# An antibody interface with a VRR-NUC domain protein

The target is a VRR-NUC domain-containing protein from Christensenella.

Target sequence: MKREAALERKLVREIEKIGGLCWKFTSPNTPGVPDRVCIMPDGAVVFVEMKAEFGRLSNIQKYRREQLKTRNADIRIVKGETALVEFIAEVQKRYAV

Starting antibody Fv, with heavy and light chains each numbered sequentially: VH: EVQLQQSGAELVKPGASVKLSCTASGFKNPYYAIHWVKQRPEKGLEWIGRIRPVDGDTKYDPKFQDKATITADTSSNTAYLQLSSLTSEDTAVYYCAGGRLTLILYWGQGTTLTVSS VL: DIQMTQSPASLSASVGETVTITCRASGNIDFNLAWYQQKQGKSPQLLVYNGYFLADGVPSRFSGSGSGTQYSLKINSLQPEDFGSYYCQHHDDDPLTFGGGTKLEIK

In silico complex, binder last:
Amino acid sequence: MKREAALERKLVREIEKIGGLCWKFTSPNTPGVPDRVCIMPDGAVVFVEMKAEFGRLSNIQKYRREQLKTRNADIRIVKGETALVEFIAEVQKRYAV
Amino acid sequence: EVQLQQSGAELVKPGASVKLSCTASGFKNPYYAIHWVKQRPEKGLEWIGRIRPVDGDTKYDPKFQDKATITADTSSNTAYLQLSSLTSEDTAVYYCAGGRLTLILYWGQGTTLTVSS
Amino acid sequence: DIQMTQSPASLSASVGETVTITCRASGNIDFNLAWYQQKQGKSPQLLVYNGYFLADGVPSRFSGSGSGTQYSLKINSLQPEDFGSYYCQHHDDDPLTFGGGTKLEIK
Repeated sequence: MKREAALERKLVREIEKIGGLCWKFTSPNTPGVPDRVCIMPDGAVVFVEMKAEFGRLSNIQKYRREQLKTRNADIRIVKGETALVEFIAEVQKRYAV
Repeated sequence: EVQLQQSGAELVKPGASVKLSCTASGFKNPYYAIHWVKQRPEKGLEWIGRIRPVDGDTKYDPKFQDKATITADTSSNTAYLQLSSLTSEDTAVYYCAGGRLTLILYWGQGTTLTVSS
Repeated sequence: DIQMTQSPASLSASVGETVTITCRASGNIDFNLAWYQQKQGKSPQLLVYNGYFLADGVPSRFSGSGSGTQYSLKINSLQPEDFGSYYCQHHDDDPLTFGGGTKLEIK
């Protein structure tokens, strides 16, 4: 079982391996925004909230997730190592070639 | 379709240098990487290093740090492996391979290098 | 740097049997493990990546498993075309070392 910070470092590293950017995302007056904004090699924007395997979204994080979803933003909740490996594989496959 | 086309077989003398080439086509992600892999029957596959041509990010296995130089020319989509101070231990098939920065997805056909007096 | 220990070095089996090849990494590679098949006289081909994801076109009789430092490739119901050499390689961080290989021969 990996701590959330270790999973987040893996996310950043794996996104950079495919030529993407994975920046810390903050909004000073808007709490609960996703931890990361990823810019994919083709310019697609994917927000990622990392959680350890038994981690939970706070109520404000759930609200922000829904705000993004209703505006058709690509927002992913990645909970635990298995989910991270699968998310990375999805992204790697999309940008493999 | 991704293709990696390698230069032809080389027969060289000990002490010389050689430069092998690998021309890539069909990659849609400009951040692809080219890897070089050595194969001798008794040692299996050995990773030499890799380069990401778009920015020149290059890494080597420490065992090859003083033997190999990997470069790329983005205008011709060609990567190169230069091997210096050749010895009989350098006799092998050399593959170029490509895909992600740390994951090989496609392989070239291999180039046979023979180092013989 | 991560070193890969692959076993067995050689394996004899009959068509229809199930075999397992293993790789152990000297440190945690976080599912960043690939398996390659190399048939005699040919270039290697990717079978599995990320520990358990099959590459496109790879038959479902191949499967990868493992986590952390210990990984396996299982081949169910061997077919004649499966004989050849198999290599693991981690794809975590440079240098990207290979295991020593397993030669799978017909019994």

All structures and binding effects here, however plausible, are predictions rather than measurements.

## Heavy CDR1 and CDR2

The first design changes heavy phenylalanine 27 to valine in CDR1, where the ring grazes target Val97. According to the prediction, this variant binds about as well as the starting design, which remains the running best. Valine grazes the same residue, so the ring probably contributes little.

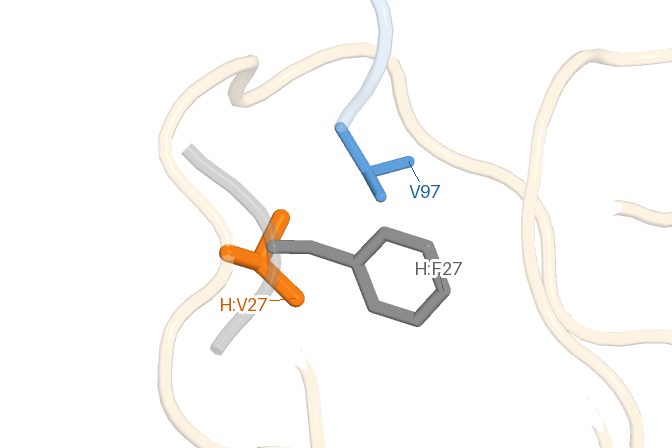
Heavy phenylalanine 27 to valine beside target Val97, with the old side chain gray, the new one orange and target residues blue. The close-ups each come from a single predicted structure, whose polar contacts are dashed; the discussion ignores those that don't recur across predictions.

The next edit is heavy arginine 52 to tryptophan, at a CDR2 position that brushes target Glu16 and Lys17. Predicted affinity falls sharply. The variant cannot be placed reliably on the target, so its contacts are unknown. A rigid ring may fit poorly where a flexible, charged chain lay.

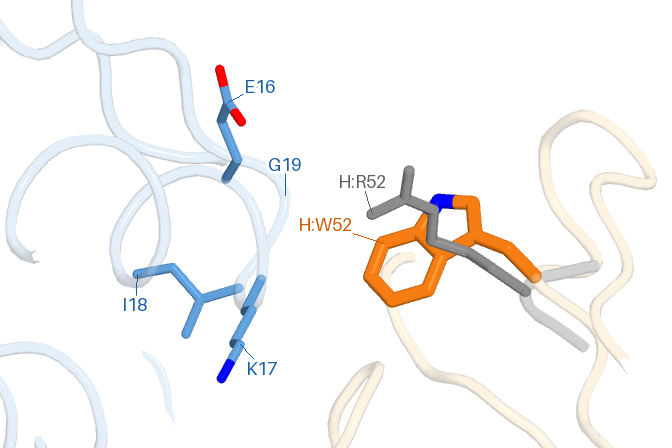
Heavy arginine 52 to tryptophan, with target Glu16, Lys17, Ile18 and Gly19.

## Light CDR1 and the CDR3 loops

Light aspartate 30, in CDR1, rests against target Lys10 and forms a backbone hydrogen bond with it, but also lies near the like-charged target Glu81. Changing it to tryptophan leaves a much stronger predicted binder, the new running best. The ring lies against target Ala6, Leu7, Lys10 and Glu81. It probably helps by covering nonpolar helical surface while removing a repulsion.

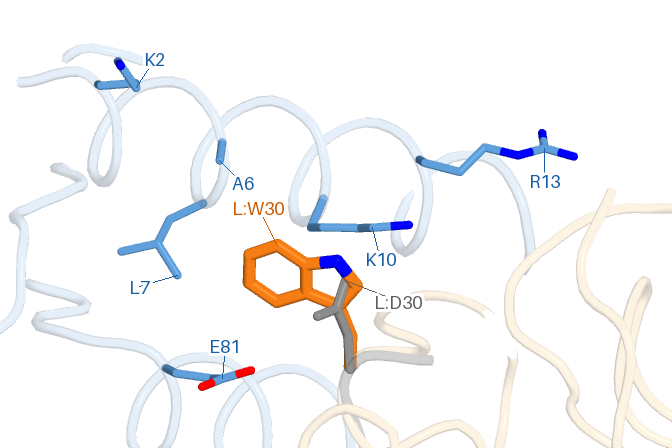
Light aspartate 30 to tryptophan, with target Ala6, Leu7, Lys10 and Glu81.

Heavy glycine 99 to leucine adds a side chain in CDR3, just within reach of target Val97. Modelled binding trails that of the running best. Leucine still only skims Val97, while heavy Lys28 and Tyr32 lose contact with it and others gain it. The bulk may displace neighbors without adding useful contact itself.

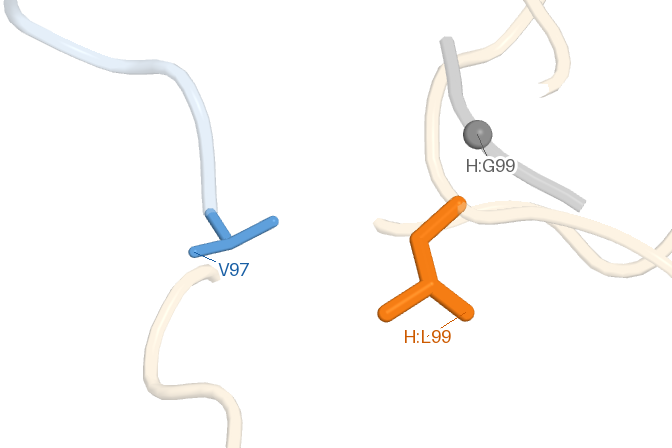
Heavy glycine 99 to leucine, beside target Val97.

This design combines light tryptophan 30 to aspartate with light asparagine 32 to serine. The tryptophan covers target Ala6, Leu7, Lys10 and Glu81, and the asparagine hydrogen-bonds to target Glu14. The pair is predicted to bind worse than the running best. Aspartate forms a salt bridge with target Lys2 but again sits near Glu81, and serine bonds to Lys10 instead of Glu14. Losing the ring is a likely cost, though the edits are not separated here.

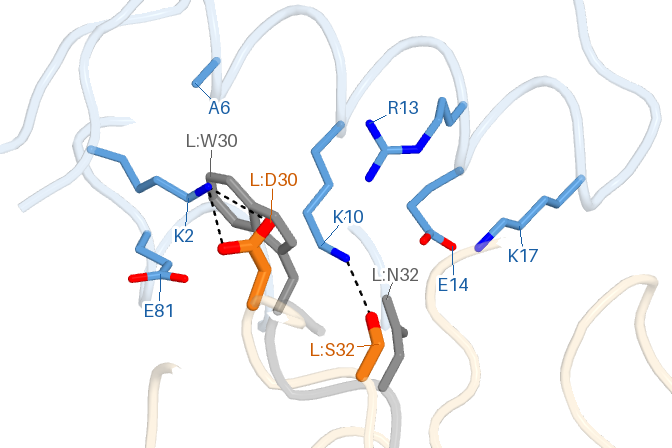
Light tryptophan 30 to aspartate and asparagine 32 to serine, with target Lys2, Ala6, Lys10, Glu14 and Glu81.

Light histidine 91, in CDR3, makes a backbone hydrogen bond with target Lys17. When it becomes glutamine, computed affinity drops steeply. That bond survives, so the direct contacts do not explain the result. Several heavy-chain contacts shift, hinting that histidine helps position the neighboring loops.

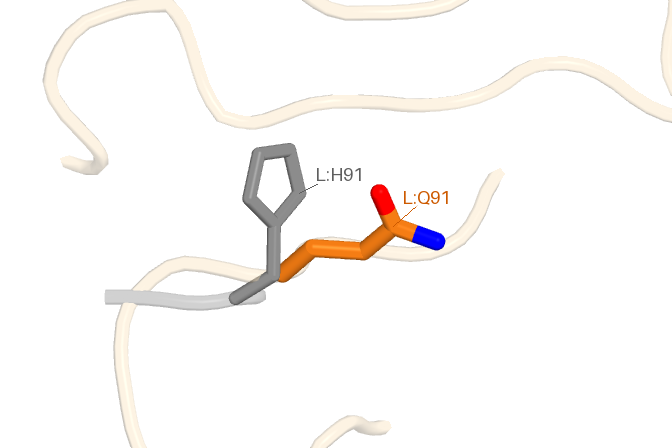
Light histidine 91 to glutamine, with no target residue close enough to be drawn.

## Light CDR2 and the CDR1 loops

Light tyrosine 52 to glutamate replaces a CDR2 side chain that hydrogen-bonds to target Glu86. The edit leaves an about equally good predicted binder and is not carried forward. Glutamate finds no lasting contact, suggesting that the original bond is worth little, as is common where water competes.

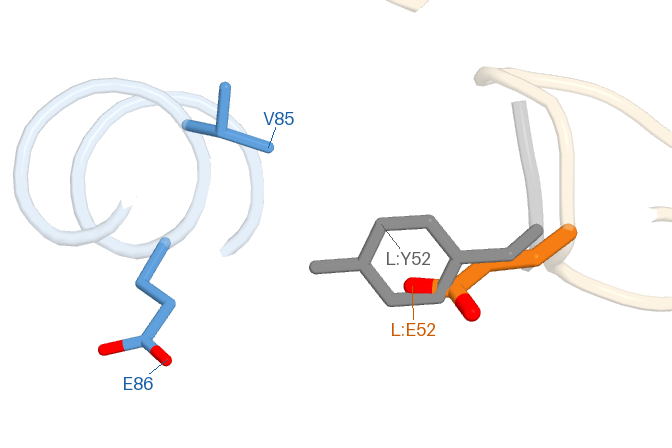
Light tyrosine 52 to glutamate, with target Val85 and Glu86.

Next comes heavy tyrosine 31 to histidine, where the CDR1 ring leans on target Gly19 and Pro41. Predicted binding falls short of the running best. Histidine keeps Gly19 but loses Pro41, and heavy Asn29 and Arg52 lose hydrogen bonds to the target backbone. The larger ring may seat this edge of the antibody better.

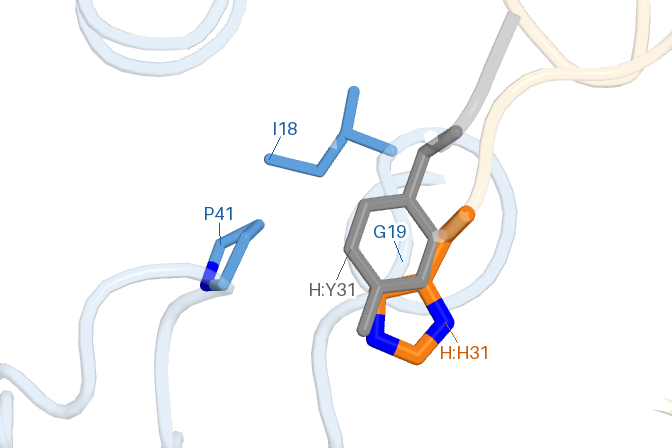
Heavy tyrosine 31 to histidine, with target Ile18, Gly19 and Pro41.

Two light CDR1 edits come together: asparagine 28 to glutamate and asparagine 32 to glutamine. The former asparagine skims target Glu81, and the latter hydrogen-bonds to target Glu14. According to the prediction, this design binds better, and it becomes the running best. Light Glu28 forms a salt bridge with target Lys2, despite lying near Glu81, while light Gln32 hydrogen-bonds to target Lys10, Glu14 and Lys17. Longer side chains plausibly reach more polar partners, but neither edit can be credited alone.

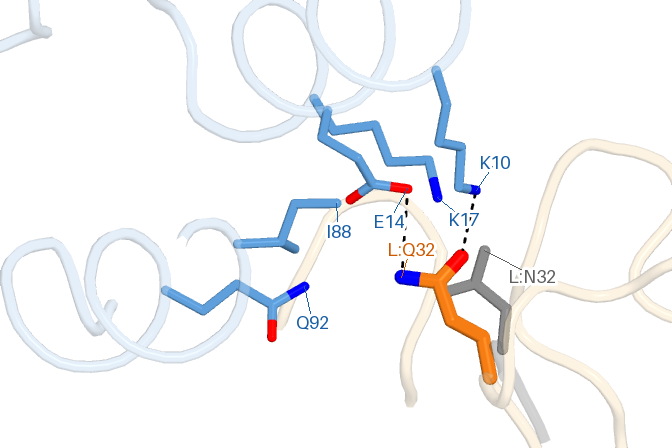
Light asparagine 32 to glutamine, with target Lys10, Glu14 and Lys17.

## Around target Lys17 and the C-terminal helix

Heavy arginine 52 to tyrosine is paired with heavy threonine 102 to serine in CDR3. In the running best, the arginine hydrogen-bonds to the backbone of target Glu16 and Lys17, and the threonine both touches and hydrogen-bonds to Lys17. Predicted affinity falls a long way, and no dependable binding arrangement emerges. Both aromatic replacements of heavy Arg52 have now fared badly, suggesting that rings cannot mimic its reach to backbone carbonyls, although the serine may also contribute.

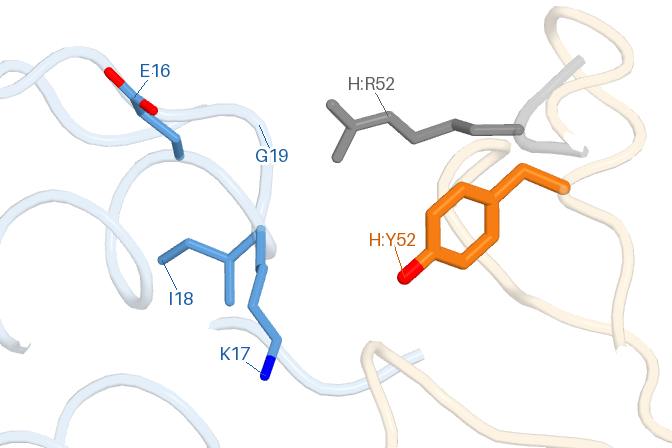
Heavy arginine 52 to tyrosine, with target Glu16, Lys17, Ile18 and Gly19.

Light phenylalanine 31 lies against target Glu81 and Val85. Changing it to asparagine leaves predicted binding about level, and the running best stands. Asparagine makes no persistent contact, so this ring appears dispensable even though it touches the target.

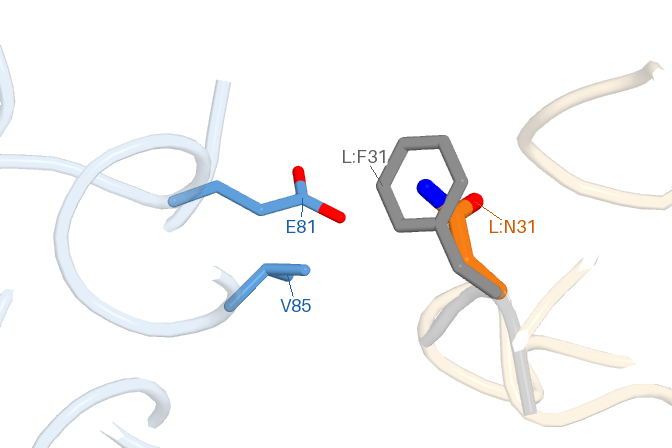
Light phenylalanine 31 to asparagine, with target Glu81 and Val85.

Heavy leucine 105 to valine shortens a CDR3 side chain that grazes target Val97. Modelled binding resembles that of the running best, which is retained. Valine has no steady contact with the target, but there was probably little to lose.

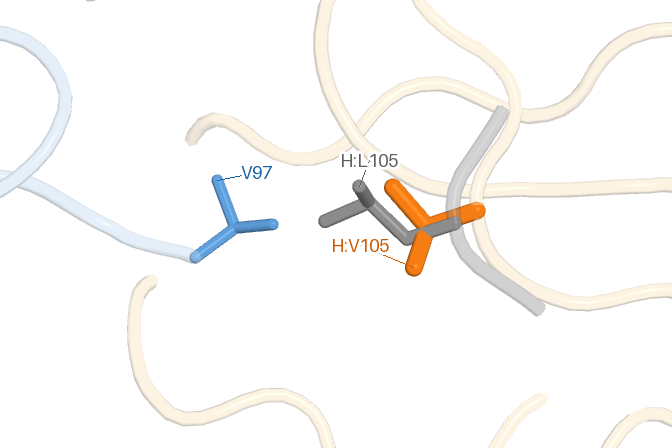
Heavy leucine 105 to valine, beside target Val97.

## Near the two ends of the target chain

Light tryptophan 30 to aspartate is now made alone, removing a ring that touches target Lys2, Ala6, Leu7, Lys10 and Glu81. The variant is predicted to bind far worse than the running best. Aspartate bridges to Lys2 and bonds to Lys10 through the backbone, but abandons Ala6 and Leu7 and brings negative charge near Glu81. These polar contacts apparently cannot replace broad nonpolar coverage.

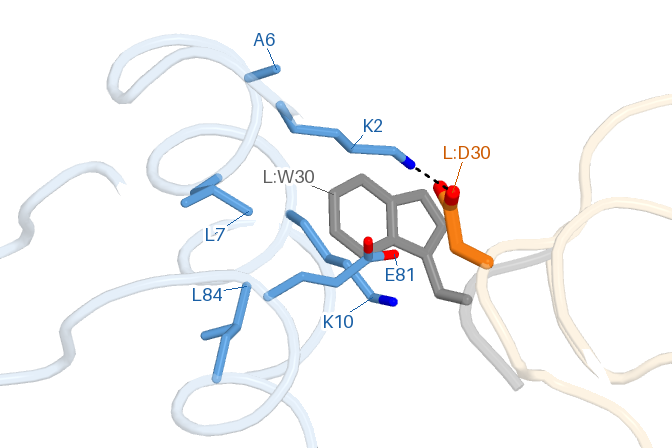
Light tryptophan 30 to aspartate, with target Lys2, Ala6, Leu7, Lys10 and Glu81.

Heavy asparagine 29 to tyrosine comes with heavy glycine 99 to phenylalanine. The CDR1 asparagine hydrogen-bonds to the backbone of target Ala96 and touches target Val97, which the glycine only brushes. Computed affinity falls. Tyrosine meets target Pro41, Asp42 and Tyr95, and phenylalanine meets Ala96, but the asparagine's bond disappears and nearby heavy residues lose Val97. Crowding of the target's tail would fit the earlier leucine result, though either edit could be responsible.

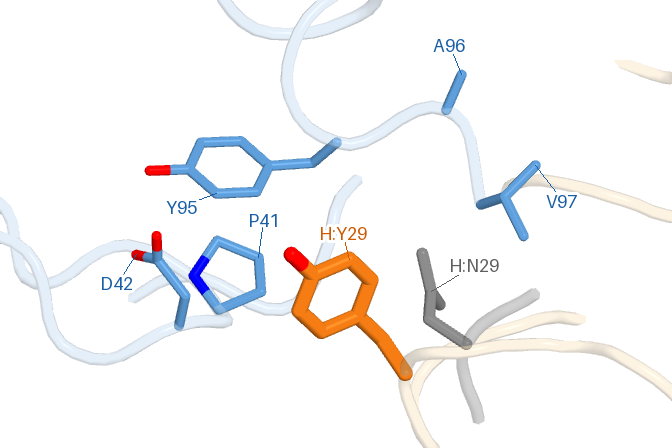
Heavy asparagine 29 to tyrosine and glycine 99 to phenylalanine, with target Pro41, Asp42, Tyr95, Ala96 and Val97.

Heavy arginine 100, in CDR3, touches and hydrogen-bonds to target Gln92. Changing it to asparagine leaves a stronger predicted binder, which becomes the running best. Asparagine settles against target Ile18, while heavy Asn29 trades its bond to target Ala96 for bonds to the backbone of target Ile18 and Val97. The smaller, neutral side chain may let the loops sit more snugly.

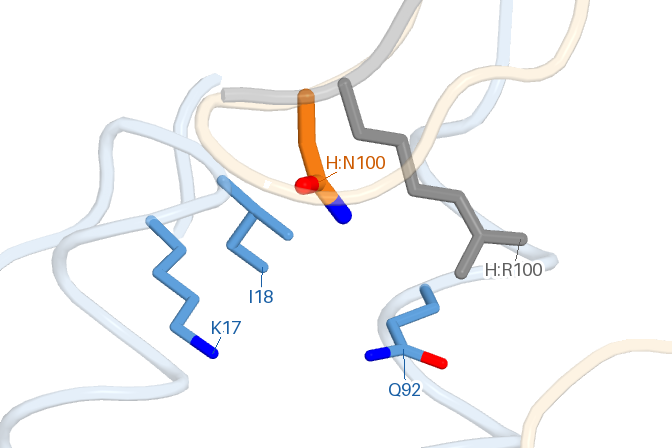
Heavy arginine 100 to asparagine, with target Lys17, Ile18 and Gln92.

## The interface as a whole

The best design overall carries light Glu28, Trp30 and Gln32 with heavy Asn100. It is predicted to bind far better than the starting design, with a confidently modelled interface.

Final sequences: VH: EVQLQQSGAELVKPGASVKLSCTASGFKNPYYAIHWVKQRPEKGLEWIGRIRPVDGDTKYDPKFQDKATITADTSSNTAYLQLSSLTSEDTAVYYCAGGNLTLILYWGQGTTLTVSS VL: DIQMTQSPASLSASVGETVTITCRASGEIWFQLAWYQQKQGKSPQLLVYNGYFLADGVPSRFSGSGSGTQYSLKINSLQPEDFGSYYCQHHDDDPLTFGGGTKLEIK

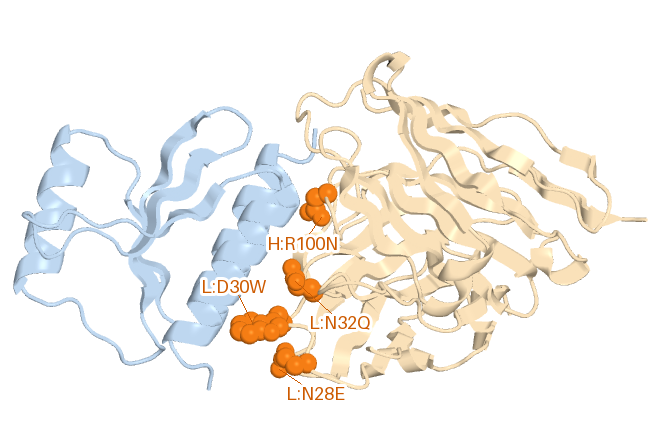
The final complex, with the target pale blue, the binder pale orange and side chains that differ from the start as orange spheres.

The predictions most clearly favor a large aromatic side chain at light position 30, covering target Ala6, Leu7 and Lys10. Beside it, they favor light Glu28 and Gln32 as a pair, reaching the charged target residues Lys2, Lys10, Glu14 and Lys17.

Around target Glu16 to Gly19, they favor keeping heavy Arg52 for backbone hydrogen bonding, heavy Tyr31 for its ring and light His91, whose role is less clear. Compact, neutral asparagine is preferred to arginine at heavy position 100. Heavy positions 27 and 105 and light positions 31 and 52 tolerate the replacements tried.

The changes to avoid, on these predictions, are aspartate at light position 30, glutamine at light position 91, aromatic rings at heavy position 52 and added bulk around heavy Gly99, beside the target's tail.